The target is a head decoration protein from a Gammaproteobacteria bacterium. Its binding site combines strand residues, including E13, T15, Y17, P65, V67 and K75, with a loop running from Q56 to P59.

Target sequence: MEIQMADNIDGPEITLYASGDLSSYQFHGITMDTSGYAKLADDADDPVEAPIGALQNKPSAAGQPAVVRISGVAKVMGGATVAPGIAVTIDGDGHFIAATANDWVWGVTLETMVSGSVTKILLGAGQGGAYTAPS

Starting binder, a 74-residue minibinder: QIVIPFPHPLAKRALGAIWEDDDELQLLVHVEFKDGSPISLRASIPLKEADQAERAVREMFERALAIYRERLAQ

Structure prediction before any mutation:
Amino acid sequence: MEIQMADNIDGPEITLYASGDLSSYQFHGITMDTSGYAKLADDADDPVEAPIGALQNKPSAAGQPAVVRISGVAKVMGGATVAPGIAVTIDGDGHFIAATANDWVWGVTLETMVSGSVTKILLGAGQGGAYTAPS
Amino acid sequence: QIVIPFPHPLAKRALGAIWEDDDELQLLVHVEFKDGSPISLRASIPLKEADQAERAVREMFERALAIYRERLAQ
Repeated sequence: MEIQMADNIDGPEITLYASGDLSSYQFHGITMDTSGYAKLADDADDPVEAPIGALQNKPSAAGQPAVVRISGVAKVMGGATVAPGIAVTIDGDGHFIAATANDWVWGVTLETMVSGSVTKILLGAGQGGAYTAPS
Repeated sequence: QIVIPFPHPLAKRALGAIWEDDDELQLLVHVEFKDGSPISLRASIPLKEADQAERAVREMFERALAIYRERLAQ
């Protein structure tokens, strides 16, 4: 884990190296490849795509810094209309959508999410494995 | 984003990054020192001060080196 100094650090973020071009995926969901590099999360129910957090910058090539917000209130890119207070996961392009059965839970919406818009979620709320909704 | 490398004898890899978010430029310096320890620093500046961004990132790199050297002196 990278140590982040409080001086000039805003919130709980880590810096990873990008696995490739992530320049189109600011605020999208990030998971980790087998070498520990940041990659786009694109499969909500893949057990090897555990949530790391939301990308804050725009790395354009492998090895560039990827700044990932790992907890707390985070801006994320919405992939659907979702009411506040709903557990969220990612879609096939790393946008955030309402979680359904067997999805990794990335957090909970704090406001109405709109597809294509940056929305605030609480990262880590409800996180801890596959979604199992109360019946 | 703009990426600025900072080659240095103490660093295995040192990179600066500058990107836009809201009406600000976000600045990062991430240094992986040769002993494996990392230091990352963040800052932001107003977009209207964009001509200062590279200098600000270099100052942050010098600050990361200073923090590392202080840790070694302890």

All structures and binding outcomes here are computer predictions, not measurements. Mutations are always in the binder, and each variant is compared with the parent, the best design so far.

Is binding lost with R13→M + W19→H + R42→L? Yes, predicted binding declines sharply. In the parent, binder R13 rests on target Y17, W19 hydrogen-bonds to the target's Q56 backbone and covers Q56, N57 and V67, and R42 forms a salt bridge with target E13. The variant cannot be placed reliably on the target, so the damage cannot be traced to one mutation.

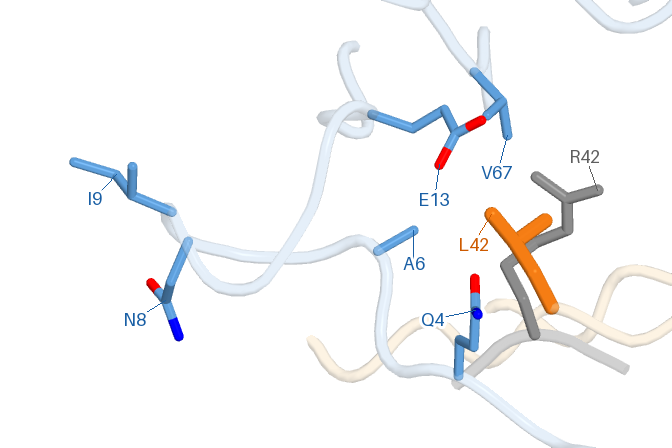
R42→L near target I9, E13 and V67, with the old side chain gray, the new one orange and target residues blue. These views use one predicted model apiece and draw its polar contacts as dashes; some don't hold up in repeat predictions, and the text doesn't count them.

Does Q1→I + P38→K + R71→L disrupt association with the target? Yes, the model predicts weaker association. Isoleucine at the binder's tip still touches target K58, but its hydrocarbon side chain cannot replace glutamine's hydrogen bonds to N57 and Q64. Binder K38 and L71 pick up the target's N-terminal M1 and I3, apparently without making up the loss.

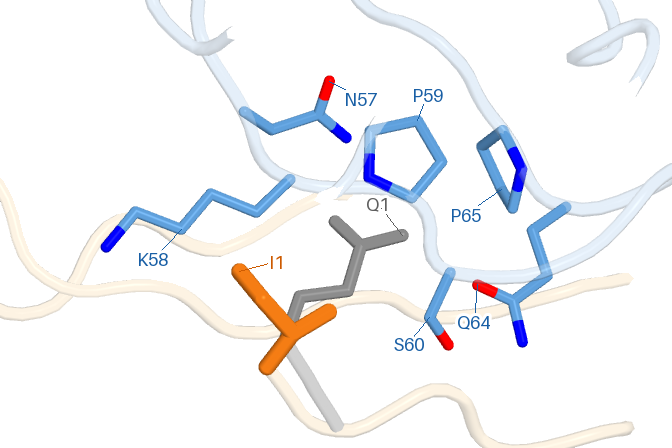
Q1→I beside target N57, K58 and Q64.

Could you say whether Q1→D + R13→I + A17→I favours binding? It is predicted to be neutral, and the parent stays. Binder D1 hydrogen-bonds to target N57 and the K58 backbone, I13 keeps the contact with target Y17, and I17 reaches target P65 better than alanine does. Binder V3, however, leaves target Q64 and P65, so gains and losses may cancel.

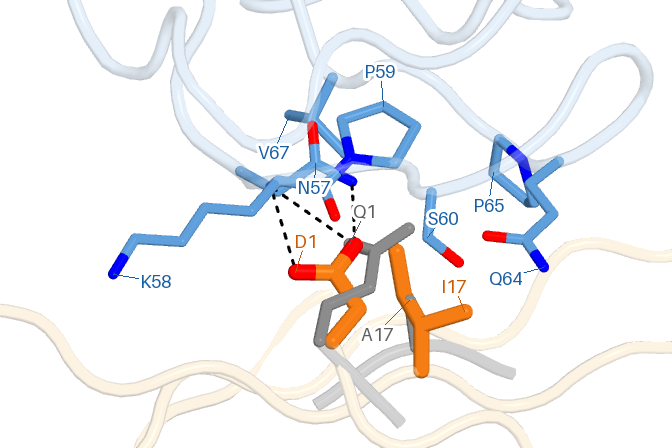
Q1→D and A17→I with target N57, K58 and P65.

Suppose someone swaps in E32→L + L41→I + R63→Q. Is that an upgrade? No, a predicted downgrade. On binder strand 3, leucine gives up E32's hydrogen bond to target Y17, although binder H30 gains one. In the helix, Q63 lacks the charge for arginine's salt bridge with target D7. Binder I41 still meets target M5, making the polar losses the likelier cause.

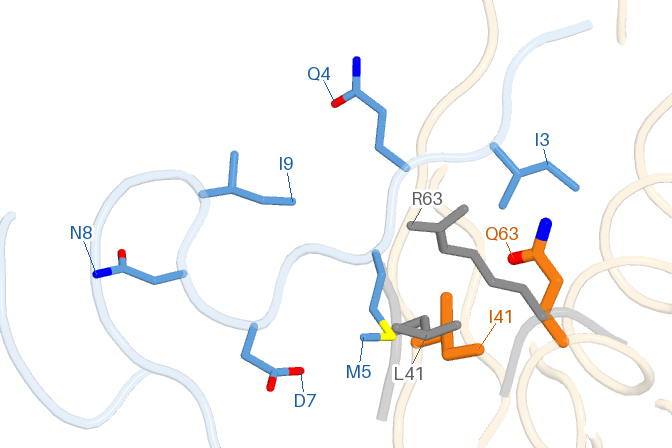
L41→I and R63→Q near target M5 and D7.

Is the D21→E + S40→R + L41→N variant going to bind worse? Yes, worse in the prediction. The longer binder E21 keeps the salt bridge to target K75 and reaches F27, while R40 only grazes the target. Polar N41 loses leucine's hydrophobic contact with target M5, and the binder shifts position.

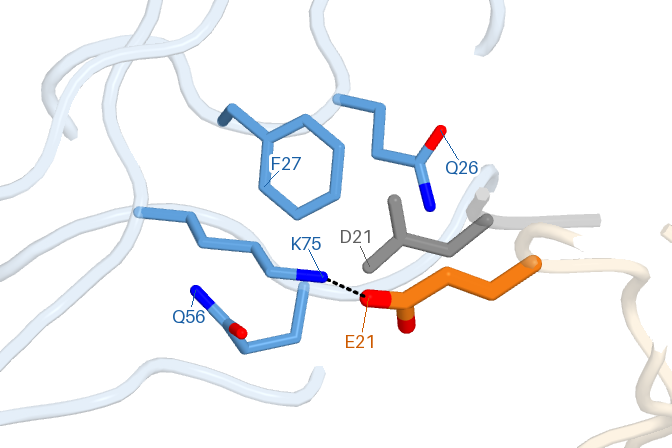
D21→E beside target F27 and K75.

Assume V3→S + E32→W + A43→H is introduced. Is binding predicted to drop? Yes, steeply, with no dependable bound arrangement to inspect. In the parent, binder V3 lies against target Q64 and P65, E32 bonds to target Y17, and A43 has no stable contact. Lost packing at position 3 or added bulk at the other two could be responsible.

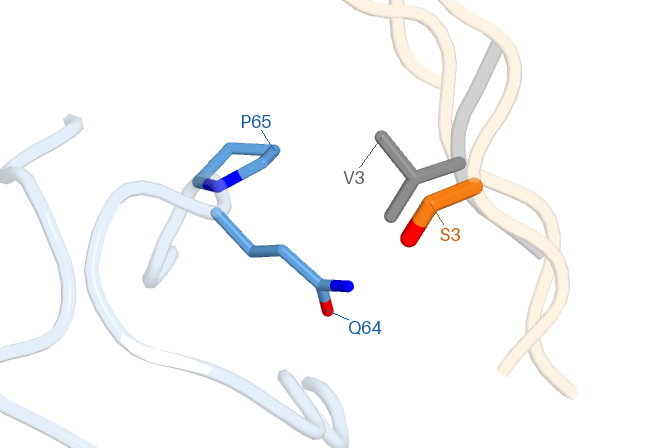
V3→S near target Q64 and P65.

Is binding lost with Q1→E + L28→V + R63→E? No, predicted binding improves, and this variant becomes the parent. Binder E1 keeps the hydrogen bond to target N57 and trades the one to Q64 for the K58 backbone. An acid may suit this spot beside a lysine, though no salt bridge appears. The smaller V28 keeps target V67 but releases P65. In the helix, E63 lies on target M5 instead of pairing with D7, and binder M60 meets target I3. No mutation can be credited alone.

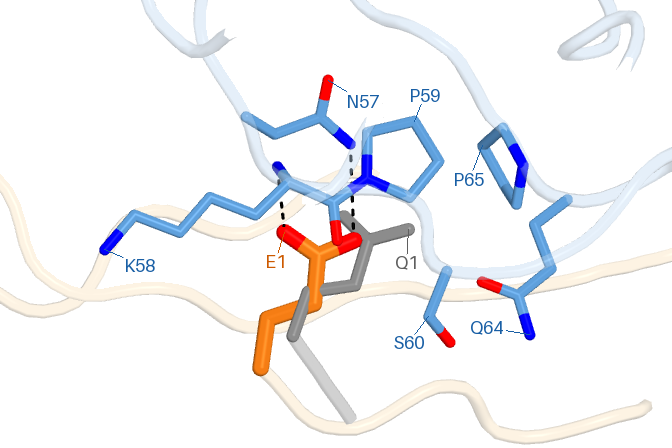
Q1→E beside target N57, K58 and Q64.

Does E1→Q + E49→F + A56→L disrupt association? Yes, it is computed to weaken. Binder Q1 regains the hydrogen bond to target Q64 but lacks the negative charge, a hint that charge matters here. F49 settles on target M1, while L56 keeps target I3 and loses M1. Binder M60 also leaves target I3, so the helix may share the blame.

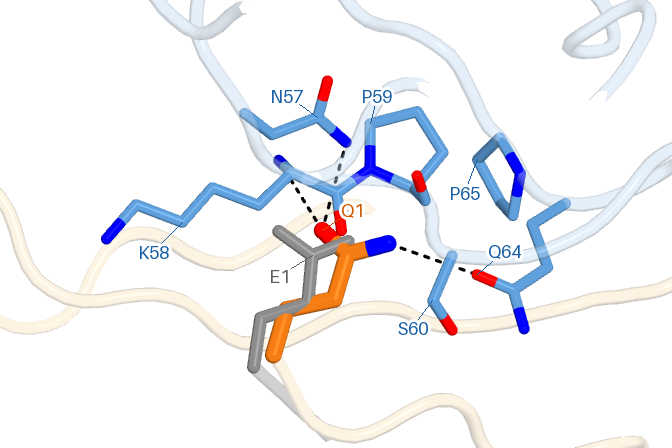
E1→Q with target N57, K58 and Q64.

Could you say whether E1→T + I39→V + E49→H is a favourable change? No, the prediction is unfavourable. Short, uncharged T1 holds the target's K58 backbone but loses N57, while binder V39 and H49 make no lasting contact. New packing of binder V3 and A17 on target P65 does not appear to compensate.

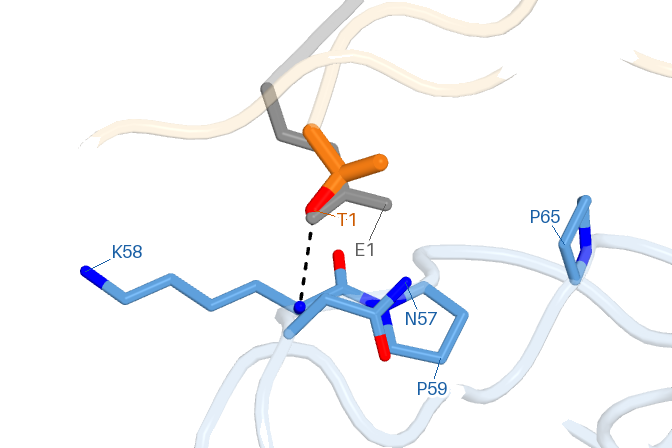
E1→T next to target N57 and K58.

Suppose someone swaps in E20→L + H30→K + E63→M. Does binding get an upgrade? No, the model calls it a downgrade. Binder K30 keeps histidine's contacts with target T15 and Y17, adding L16 and a hydrogen bond to the T15 backbone. L20 skims target Q26 as glutamate does, and M63 loses target M5. Two acids are gone, but the contacts do not clearly explain the decline.

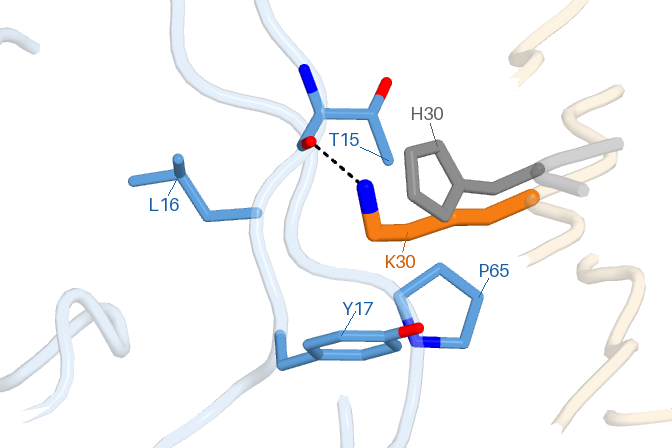
H30→K against target T15, L16 and Y17.

Is the L41→W + R42→K + S44→V variant going to bind worse? Yes, it is expected to. On binder strand 4, K42 preserves the salt bridge to target E13 and adds packing on V67. Bulky W41 loses leucine's contact with target M5, and V44 loses serine's faint touch on target Q4. Tryptophan may fit poorly here, though it is not tested alone.

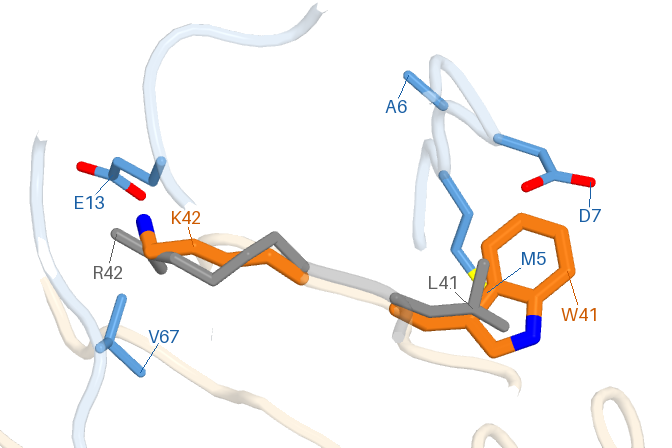
R42→K and L41→W near target M5, E13 and V67.

Assume D22→K + Q52→L + A56→T is introduced. Is binding predicted to drop? Yes, it falls. Binder loop residue D22 forms a salt bridge with target K75, and lysine removes it, bringing a like charge that probably repels. In the helix, L52 and T56 also give up the parent's contacts with target M1 and, for position 56, I3.

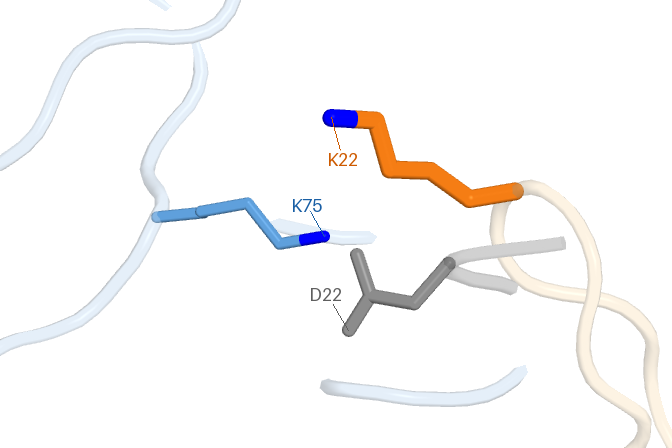
D22→K and target K75.

Is binding lost with A43→L + Q52→N + E63→G? No, predicted binding is about preserved, and the parent stays. None of the new side chains holds the target, so binder position 52 loses target M1, position 63 loses M5, and position 43 no longer brushes I3 and Q4. These contacts with the target's N-terminal stretch therefore seem dispensable.

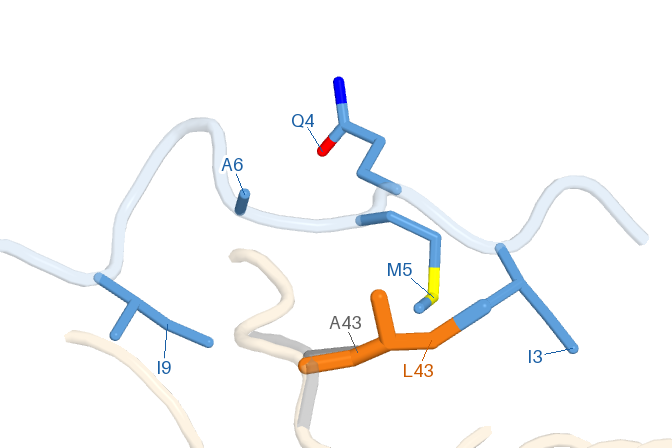
A43→L near target I3, Q4 and M5.

Does D21→E + E32→K + S44→V disrupt association? Yes, severely in the model. Binder E21 again keeps target K75 and reaches F27, and V44 again makes no firm contact. K32 lies against target Y17 but loses glutamate's hydrogen bond. The other two mutations each appear in milder declines, which casts suspicion on the charge reversal at 32 without proving it.

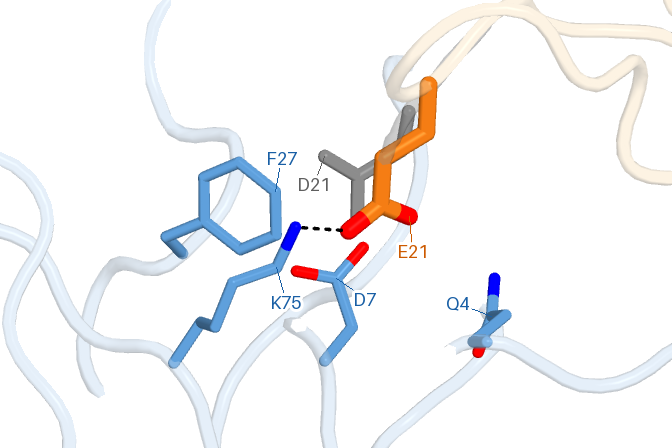
D21→E with target F27 and K75.

Could you say whether S40→M + E49→Y + E63→V favours binding? No, it is predicted to be unfavourable. Binder M40 lies more fully on target T15 than serine does, but Y49 and V63 hold nothing. The binder shifts, and its helix loses contacts with target M1, I3 and M5. The shift, or the removal of two acids, may outweigh the added packing.

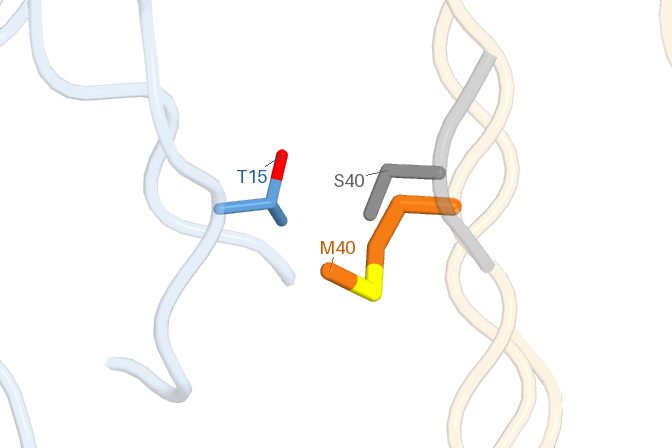
S40→M beside target T15.

Suppose someone swaps in E1→D + L15→Q + S44→R. Is that an upgrade? Yes, a predicted upgrade, and it becomes the parent. The shorter D1 keeps glutamate's hold on target N57 and K58 and adds a backbone-to-backbone hydrogen bond with K58. On strand 2, Q15 retains leucine's packing on target P65 while its amide bonds to the G63 backbone, which binder R13 now also reaches. R44 merely grazes target D10. The added hydrogen bonds plausibly explain the gain, though none is isolated.

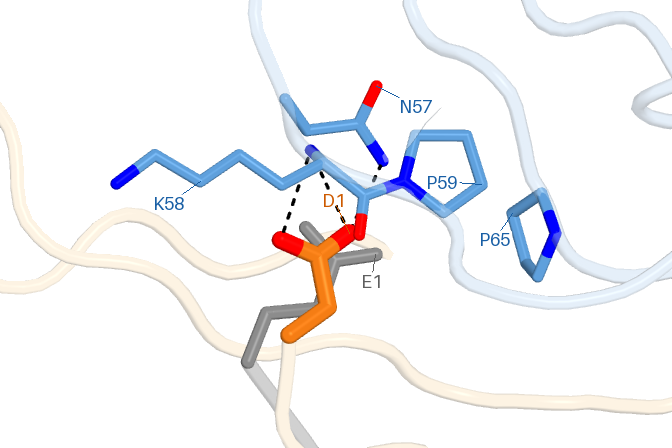
E1→D beside target N57, K58 and P59.

This last variant is the best overall. It carries Q1→D + L15→Q + L28→V + S44→R + R63→E, has a confidently modelled interface, and is predicted to bind far better than the starting design.

Final sequence: DIVIPFPHPLAKRAQGAIWEDDDELQLVVHVEFKDGSPISLRARIPLKEADQAERAVREMFEEALAIYRERLAQ

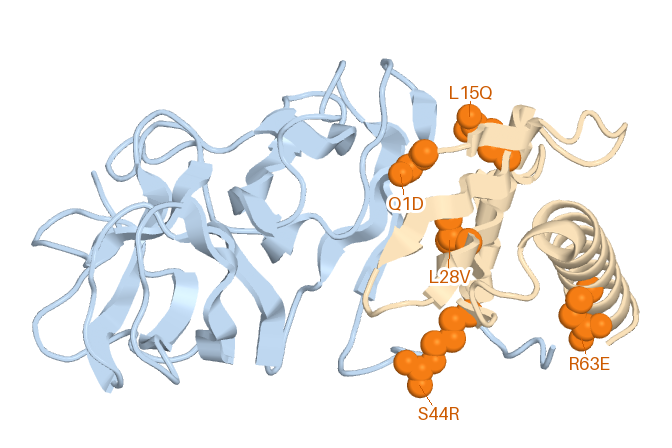
The final complex, with the target pale blue, the binder pale orange and side chains that differ from the start as orange spheres.

The predictions favour an acid at binder position 1, hydrogen-bonded to the target's N57–K58 loop, and the acids D21 and D22 facing target K75. They favour a positive charge at binder 42 opposite target E13, and E32 bonding to target Y17, with binder H30 and R13 packed alongside. Binder W19 supplies a large aromatic surface over target Q56, N57 and V67, helped by the small hydrophobic V28, while V3 lies against target Q64. At binder 15, glutamine suits a spot offering both packing on target P65 and a backbone partner at G63.

Because every mutation comes with others, the cautions are inferences. The predictions argue against uncharged residues at binder position 1, lysine at 22, and replacing E32 or L41. They give little reason to chase hydrophobic contacts with the target's N-terminus, especially at the cost of the polar interactions at the main site.